The target was an HK97 gp10 family phage protein from Archaea, with the sequence: MYNWEDRVFRYGRGKIMISAETFRDAYRIIKESARNGNYIYYSEVMDKLKRLGHRKINRGTIGGIVGEVSIMVANSTNPSVYPSAIVVKKNSIEPGKGFWGLDRGTNPPSMVPPDKRREALSEYQETVFSRVDEW

The starting nanobody, numbered sequentially along its chain, was: QVQLQESGGGLVQPGGSLRLSCAASGRTDGILTMSWFRQAPGKEREFVATAYRDDGSIFYADSVQGRFTVSRDNAKNTVYLQMNSLKPEDTAVYYCAIVKLDDEGRPRLYWGQGTQVTVSS

Co-folded model of the target and the binder:
């Protein structure tokens, strides 16, 4: 069980608060997809969160939301699992650039050199699926 | 939908070679990657190699780099894993995996049933 917390994200001079419940539900959405062997689009995570009544769900916030899921899970798994590795751009198996900025856990994506990212991605994604009962 | 069938496994002495095949049938449009994984007894499944369709890049795990080669026959919807200089630590069940787009354009992971490779003197 994870202790989700409200987070404030900064956008220029503005701020957006995302609730703990939003992160919890994003985690559940990603975990359900992983259990079924499915990648999931950012747009699908957004749509499911909106159907659950969450506010401030858009292209500007979704990257931070799924990134927080990965930070929480990576800090609680050893070796770390990064669930946002399976949240991908439409018609692709690649996550957004923000995935490669994750700097927590035992094997953080931020330490992977750009020319090694495609190789590393296969392993990140496989661990999300194969270890779904651990996270 | 899509189905994957591995073949070509068997028993081989150290230093020997095997060629694995993975034939895809059914709905084979929209393939994004074709990969090989393996699982040795008592160990977690591990990455062996991945071929990306979009730019043709191929990546190998460090433990097999230089010994294993992935190739593809698009006319037969088949991917191959040529395994040379085999070592006892290569003993495992080898799995083919693909990621393809489904009817809604979502990538999905599909697994074959596996083929046993045993390297023993």
């Amino acid at each position: 069980m994870y202790n989700w917390e409200d987070r404030v994200f900064r956008y220029g001079r503005g701020k957006i608060m995302i609730s703990a419940e939003t992160f919890r539900d994003a985690y559940r959405i990603i975990k359900e997809s992983a259990r079924n062997g499915n990648y999931i689009y950012y747009s699908e995570v957004m749509d499911k969160l909106k159907r659950l009544g969450h506010r401030k769900i858009n292209r500007g916030t979704i990257g931070g939301i799924v990134g927080e899921v990965s930070i929480m899970v990576a800090n609680s798994t050893n070796p770390s699992v990064y669930p946002s590795a399976i949240v991908v751009k439409k018609n692709s198996i690649e996550p957004g650039k923000g995935f490669w900025g994750l700097d927590r856990g035992t094997n953080p994506p931020s330490m992977v050199p750009p020319d090694k990212r495609r190789e590393a991605l296969s392993e990140y994604q496989e661990t999300v699926f194969s270890r779904v009962d651990e996270w | 939908q899509v189905q994957l069938q591995e073949s070509g496994g068997g028993l081989v002495q150290p230093g020997g070679s095997l060629r694995l095949s993975c034939a895809a049938s059914g709905r084979t449009d929209g393939i994004l990657t074709m990969s090989w994984f393996r699982q040795a007894p008592g160990k977690e499944r591990e990455f062996v190699a991945t071929a990306y369709r979009d730019d043709g890049s191929i990546f190998y795990a460090d433990s097999v780099q230089g010994r294993f080669t992935v190739s593809r026959d698009n006319a037969k919807n088949t991917v191959y894993l040529q395994m040379n200089s085999l070592k006892p630590e290569d003993t495992a069940v080898y799995y083919c995996a693909i990621v393809k787009l489904d009817d809604e354009g979502r990538p999905r992971l599909y697994w074959g049933q596996g083929t046993q490779v045993t390297v023993s003197s």

Every structure and effect on binding described here was computed rather than measured, and is best read as a plausible guess.

The first trial, Y52M in the binder's CDR2, was predicted to weaken binding. The tyrosine had rested against target I93 and R118 and hydrogen-bonded to the R118 backbone, whereas the methionine variant could not be placed reliably. The flexible thioether probably made a poor substitute for a ring bearing a hydroxyl.

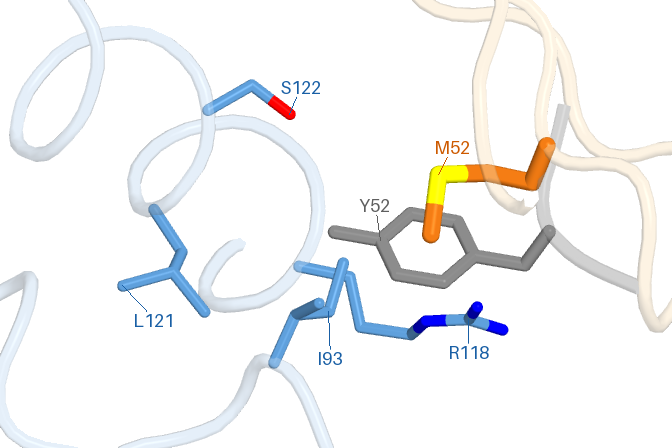
Y52M is shown with the old side chain in gray, the new one in orange and target I93, R118, L121 and S122 in blue. Each close-up shows one of several predicted models, with close polar atoms joined by dashes; the text follows the consensus of the predictions, so the two can differ.

With R108E in CDR3, the modelled interaction got weaker. The arginine had lain against target N38, and with glutamate no dependable binding geometry emerged. A negative charge may have been unwelcome near the backbone carbonyls of this target loop.

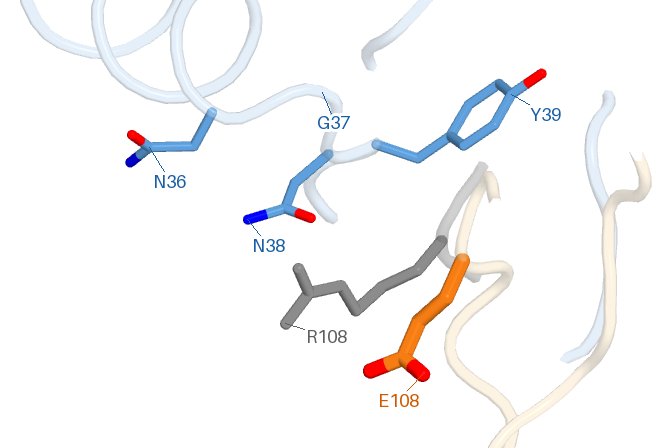
R108E is shown beside target N36, G37, N38 and Y39.

The replacement Y52G was expected to reduce affinity. Glycine removed the side chain that had reached target I93 and R118, and the binder's placement became uncertain. Together with the methionine result, this suggested that the tyrosine itself helped to seat CDR2.

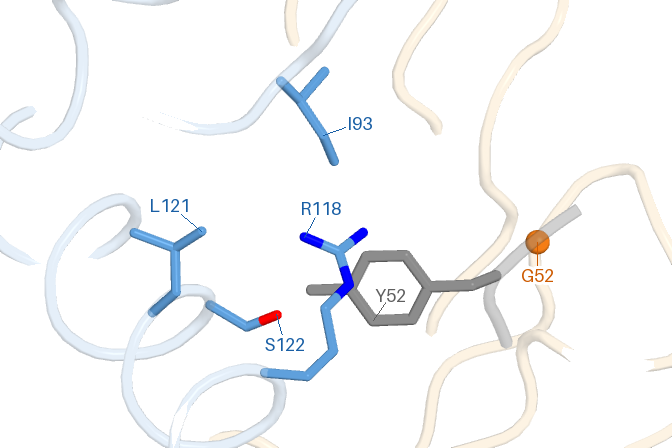
Y52G appears with target I93, R118, L121 and S122.

R106L, in CDR3, left predicted binding essentially unchanged, and the starting design remained the current lead. The arginine's salt bridge to target E44 gave way to leucine contacts with target Y41 and E44. The added nonpolar contact may have roughly repaid the lost charge pair.

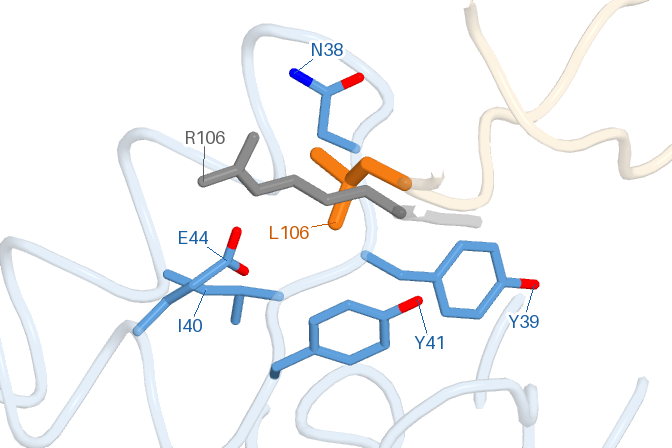
R106L is drawn with target N38, Y39, I40, Y41 and E44.

The variant carrying F59L in CDR2 was predicted to bind more weakly. The phenylalanine had leaned on target R118 and E119, while leucine yielded no trustworthy arrangement of the complex. A flat ring plausibly covered the aliphatic stems of those charged residues better than a branched side chain could.

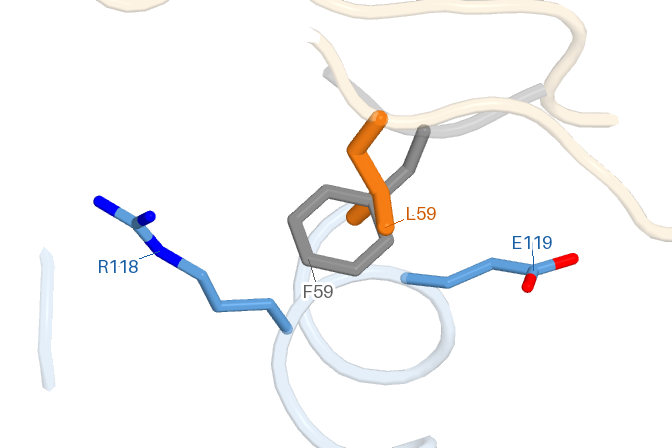
F59L is shown next to target R118 and E119.

S57T, also in CDR2, weakened the modelled interaction. The serine had only grazed target R118, yet with threonine the binding mode was poorly defined. So slight a contact did not explain the result, although the extra methyl group may have crowded the loop.

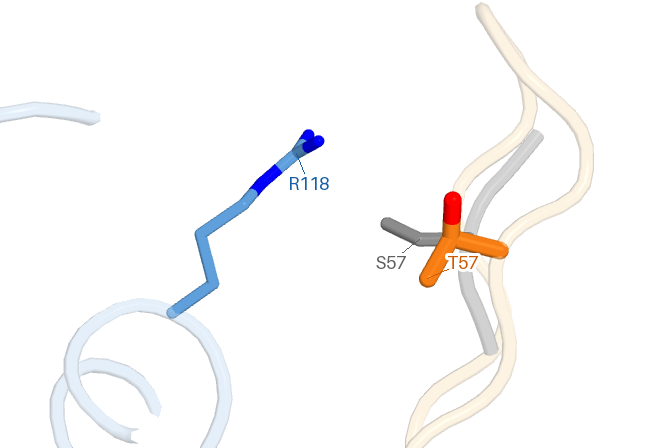
S57T appears beside target R118.

The R108H trial made no appreciable difference to expected affinity and was not carried forward. Histidine kept the arginine's contact with target N38, met G37 and hydrogen-bonded to the N36 backbone. The binder's framework also gained contacts, including a salt bridge from its E44 to target R131, without net benefit. Position 108 therefore seemed not to require a full positive charge.

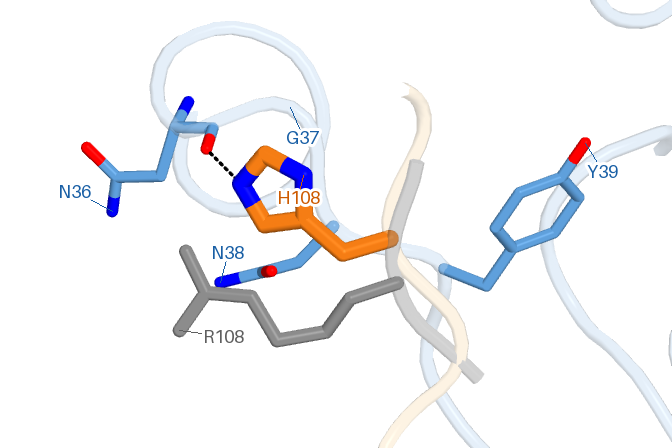
R108H is drawn with target N36, G37, N38 and Y39.

S57L was predicted to make binding weaker. Where serine had skirted target R118, leucine left the binder without a reliable position. Both larger residues had now fared worse, suggesting a need for a small side chain here.

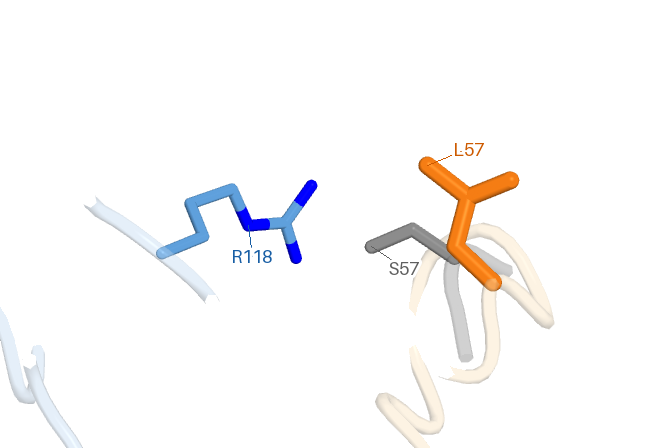
S57L is shown with target R118.

The variant carrying F59Y was predicted to bind more tightly and became the current lead. Tyrosine preserved the ring's contacts with target R118 and E119. Elsewhere, binder F47 reached target E119 and binder D62 formed a salt bridge with target K116, while binder Y52 lost its hydrogen bond to the target backbone and binder P107 left target I93. The hydroxyl may have suited these charged surroundings, though it showed no hydrogen bond of its own to the target.

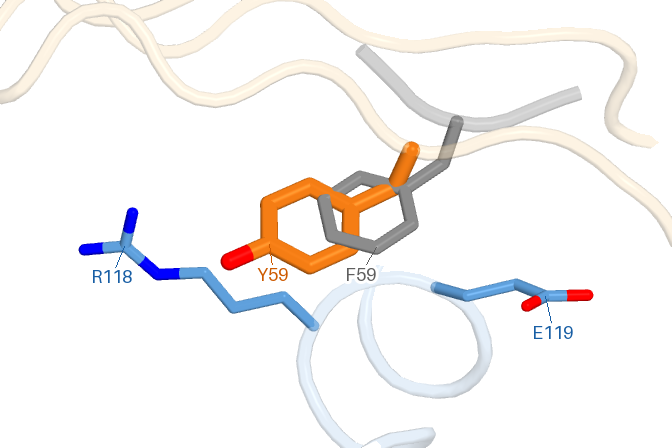
F59Y appears alongside target R118 and E119.

On this background, L32F in CDR1 was expected to reduce affinity and was set aside. Phenylalanine, like leucine, touched target I93. Binder Y52 regained its hydrogen bond and binder R106 gained one to target Y41, but binder T33 lost contact with target I93. These mixed changes offered no clear explanation.

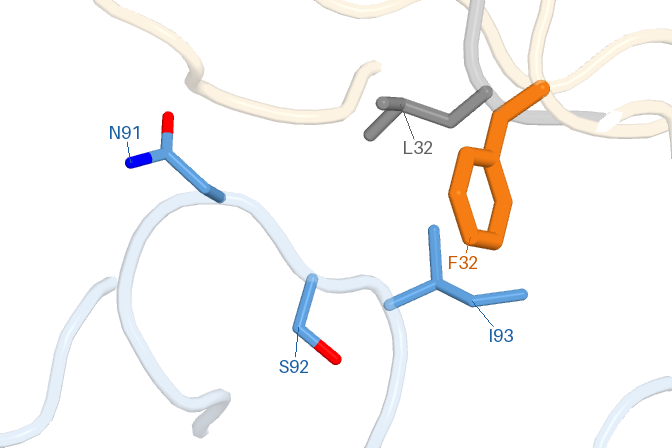
L32F is drawn with target N91, S92 and I93.

With T33F, the modelled interaction became weaker. The threonine had touched target I93, whereas phenylalanine met target E126. Binder S35 gained a hydrogen bond to that glutamate, but binder L32 parted from target I93, binder F47 left target E119 and S122, and binder E44 approached the similarly charged target E134. The bulky ring appeared to have shifted the nanobody into a less favorable position.

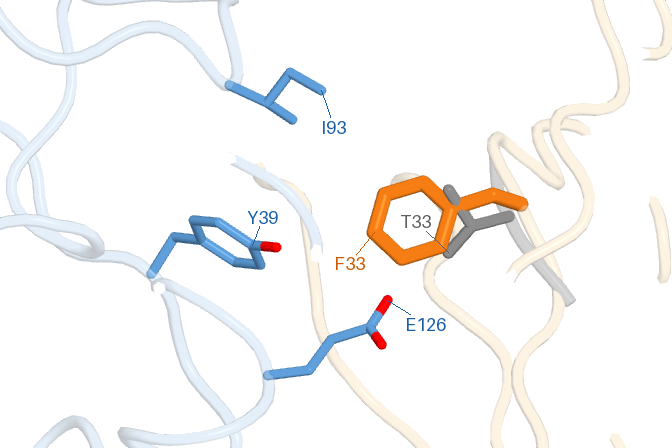
T33F is shown with target Y39, I93 and E126, with the old binder superimposed on the new pose.

The CDR2 replacement D55N was predicted to weaken binding greatly. The aspartate had formed a salt bridge with target R118, and the asparagine variant could not be positioned with any certainty. Because the two side chains are nearly the same size, the lost negative charge was the likeliest cause.

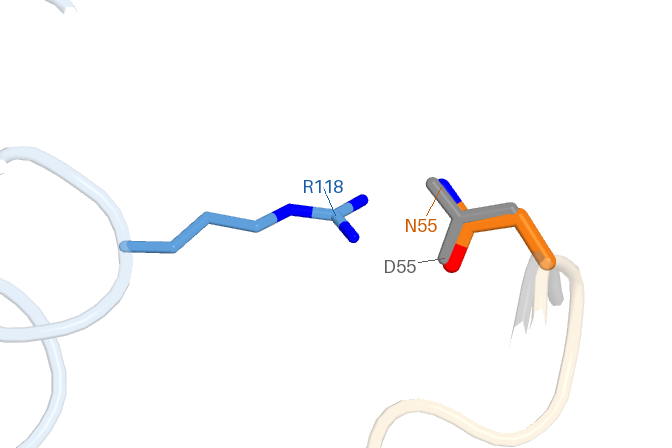
D55N is shown beside target R118, with the variant superimposed on the earlier design's pose.

The CDR3 replacement D102N was expected to enhance affinity, and it joined F59Y in the current lead. Aspartate and asparagine alike made only marginal contact with target N38, so the contacts did not account for the gain. Removing a negative charge near this loop may have helped, which would agree with the R108E result.

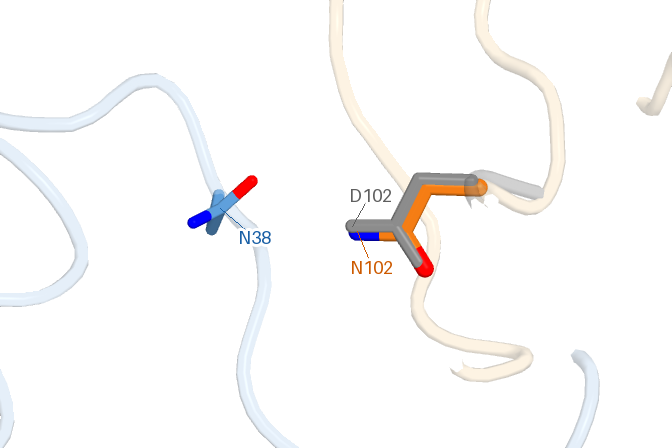
D102N appears next to target N38.

L32F, made now alongside F59Y and D102N, strengthened the modelled interaction and was kept in the current lead. Where leucine had met only target I93, the ring spread across N91, S92 and I93. Binder N102 gained a hydrogen bond to target N38, and binder Y52 and R106 bonded to the backbones of target R118 and Y39, respectively, although Y52 lost touch with target I93. Only D102N distinguished this variant from the earlier L32F trial, so the ring's value may have depended on how CDR3 settled.

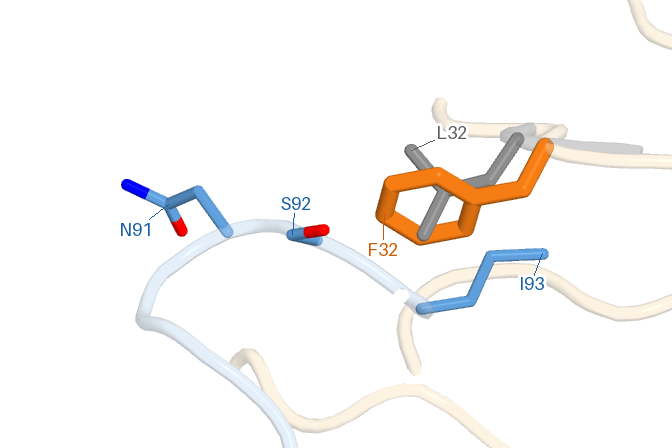
L32F is shown in the N102 background with target N91, S92 and I93.

The variant carrying Y59L was predicted to bind far more weakly and was not retained. Leucine still lay against target R118 and E119, as tyrosine had, so the identity of its partners did not explain the loss. As with F59L, the broad aromatic face seemed to matter.

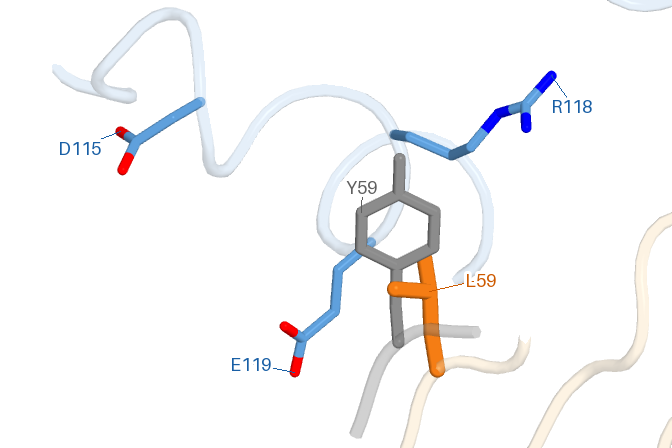
Y59L is drawn with target D115, R118 and E119.

The best design overall combined L32F, F59Y and D102N. Its interface was modelled with confidence, and it was predicted to bind far more tightly than the starting nanobody. Its sequence was: QVQLQESGGGLVQPGGSLRLSCAASGRTDGIFTMSWFRQAPGKEREFVATAYRDDGSIYYADSVQGRFTVSRDNAKNTVYLQMNSLKPEDTAVYYCAIVKLNDEGRPRLYWGQGTQVTVSS

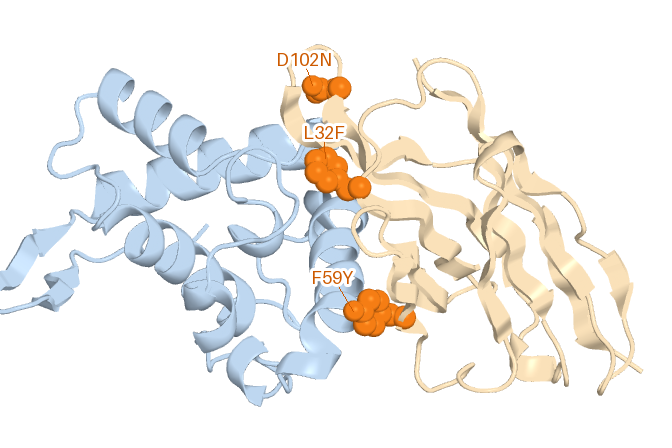
The whole final complex is shown with the target in pale blue, the binder in pale orange and the side chains changed by L32F, F59Y and D102N as orange spheres.

Taken together, the predictions favored a binder that surrounded target R118 with acidic and aromatic CDR2 residues: D54 and D55 for salt bridges, Y52 for a ring and a hydrogen bond, and Y59 extending over target E119. Of the two aspartates, only D55 was tested. CDR3 held the target loop from N36 to Y41, largely through backbone hydrogen bonds, with neutral asparagine preferred at binder position 102, and leucine tolerated at 106 and histidine at 108. Binder F32 covered target N91 to I93, but helped only in the presence of N102. The framework aromatics F37, F47 and W111, never varied, lay along the target helix from E119 to E126. On the binder, the predictions disfavored neutralizing D55 or placing leucine at 59 above all, and also exchanging Y52 for methionine or glycine, enlarging S57, putting a bulky ring at 33 or introducing an acid at 108.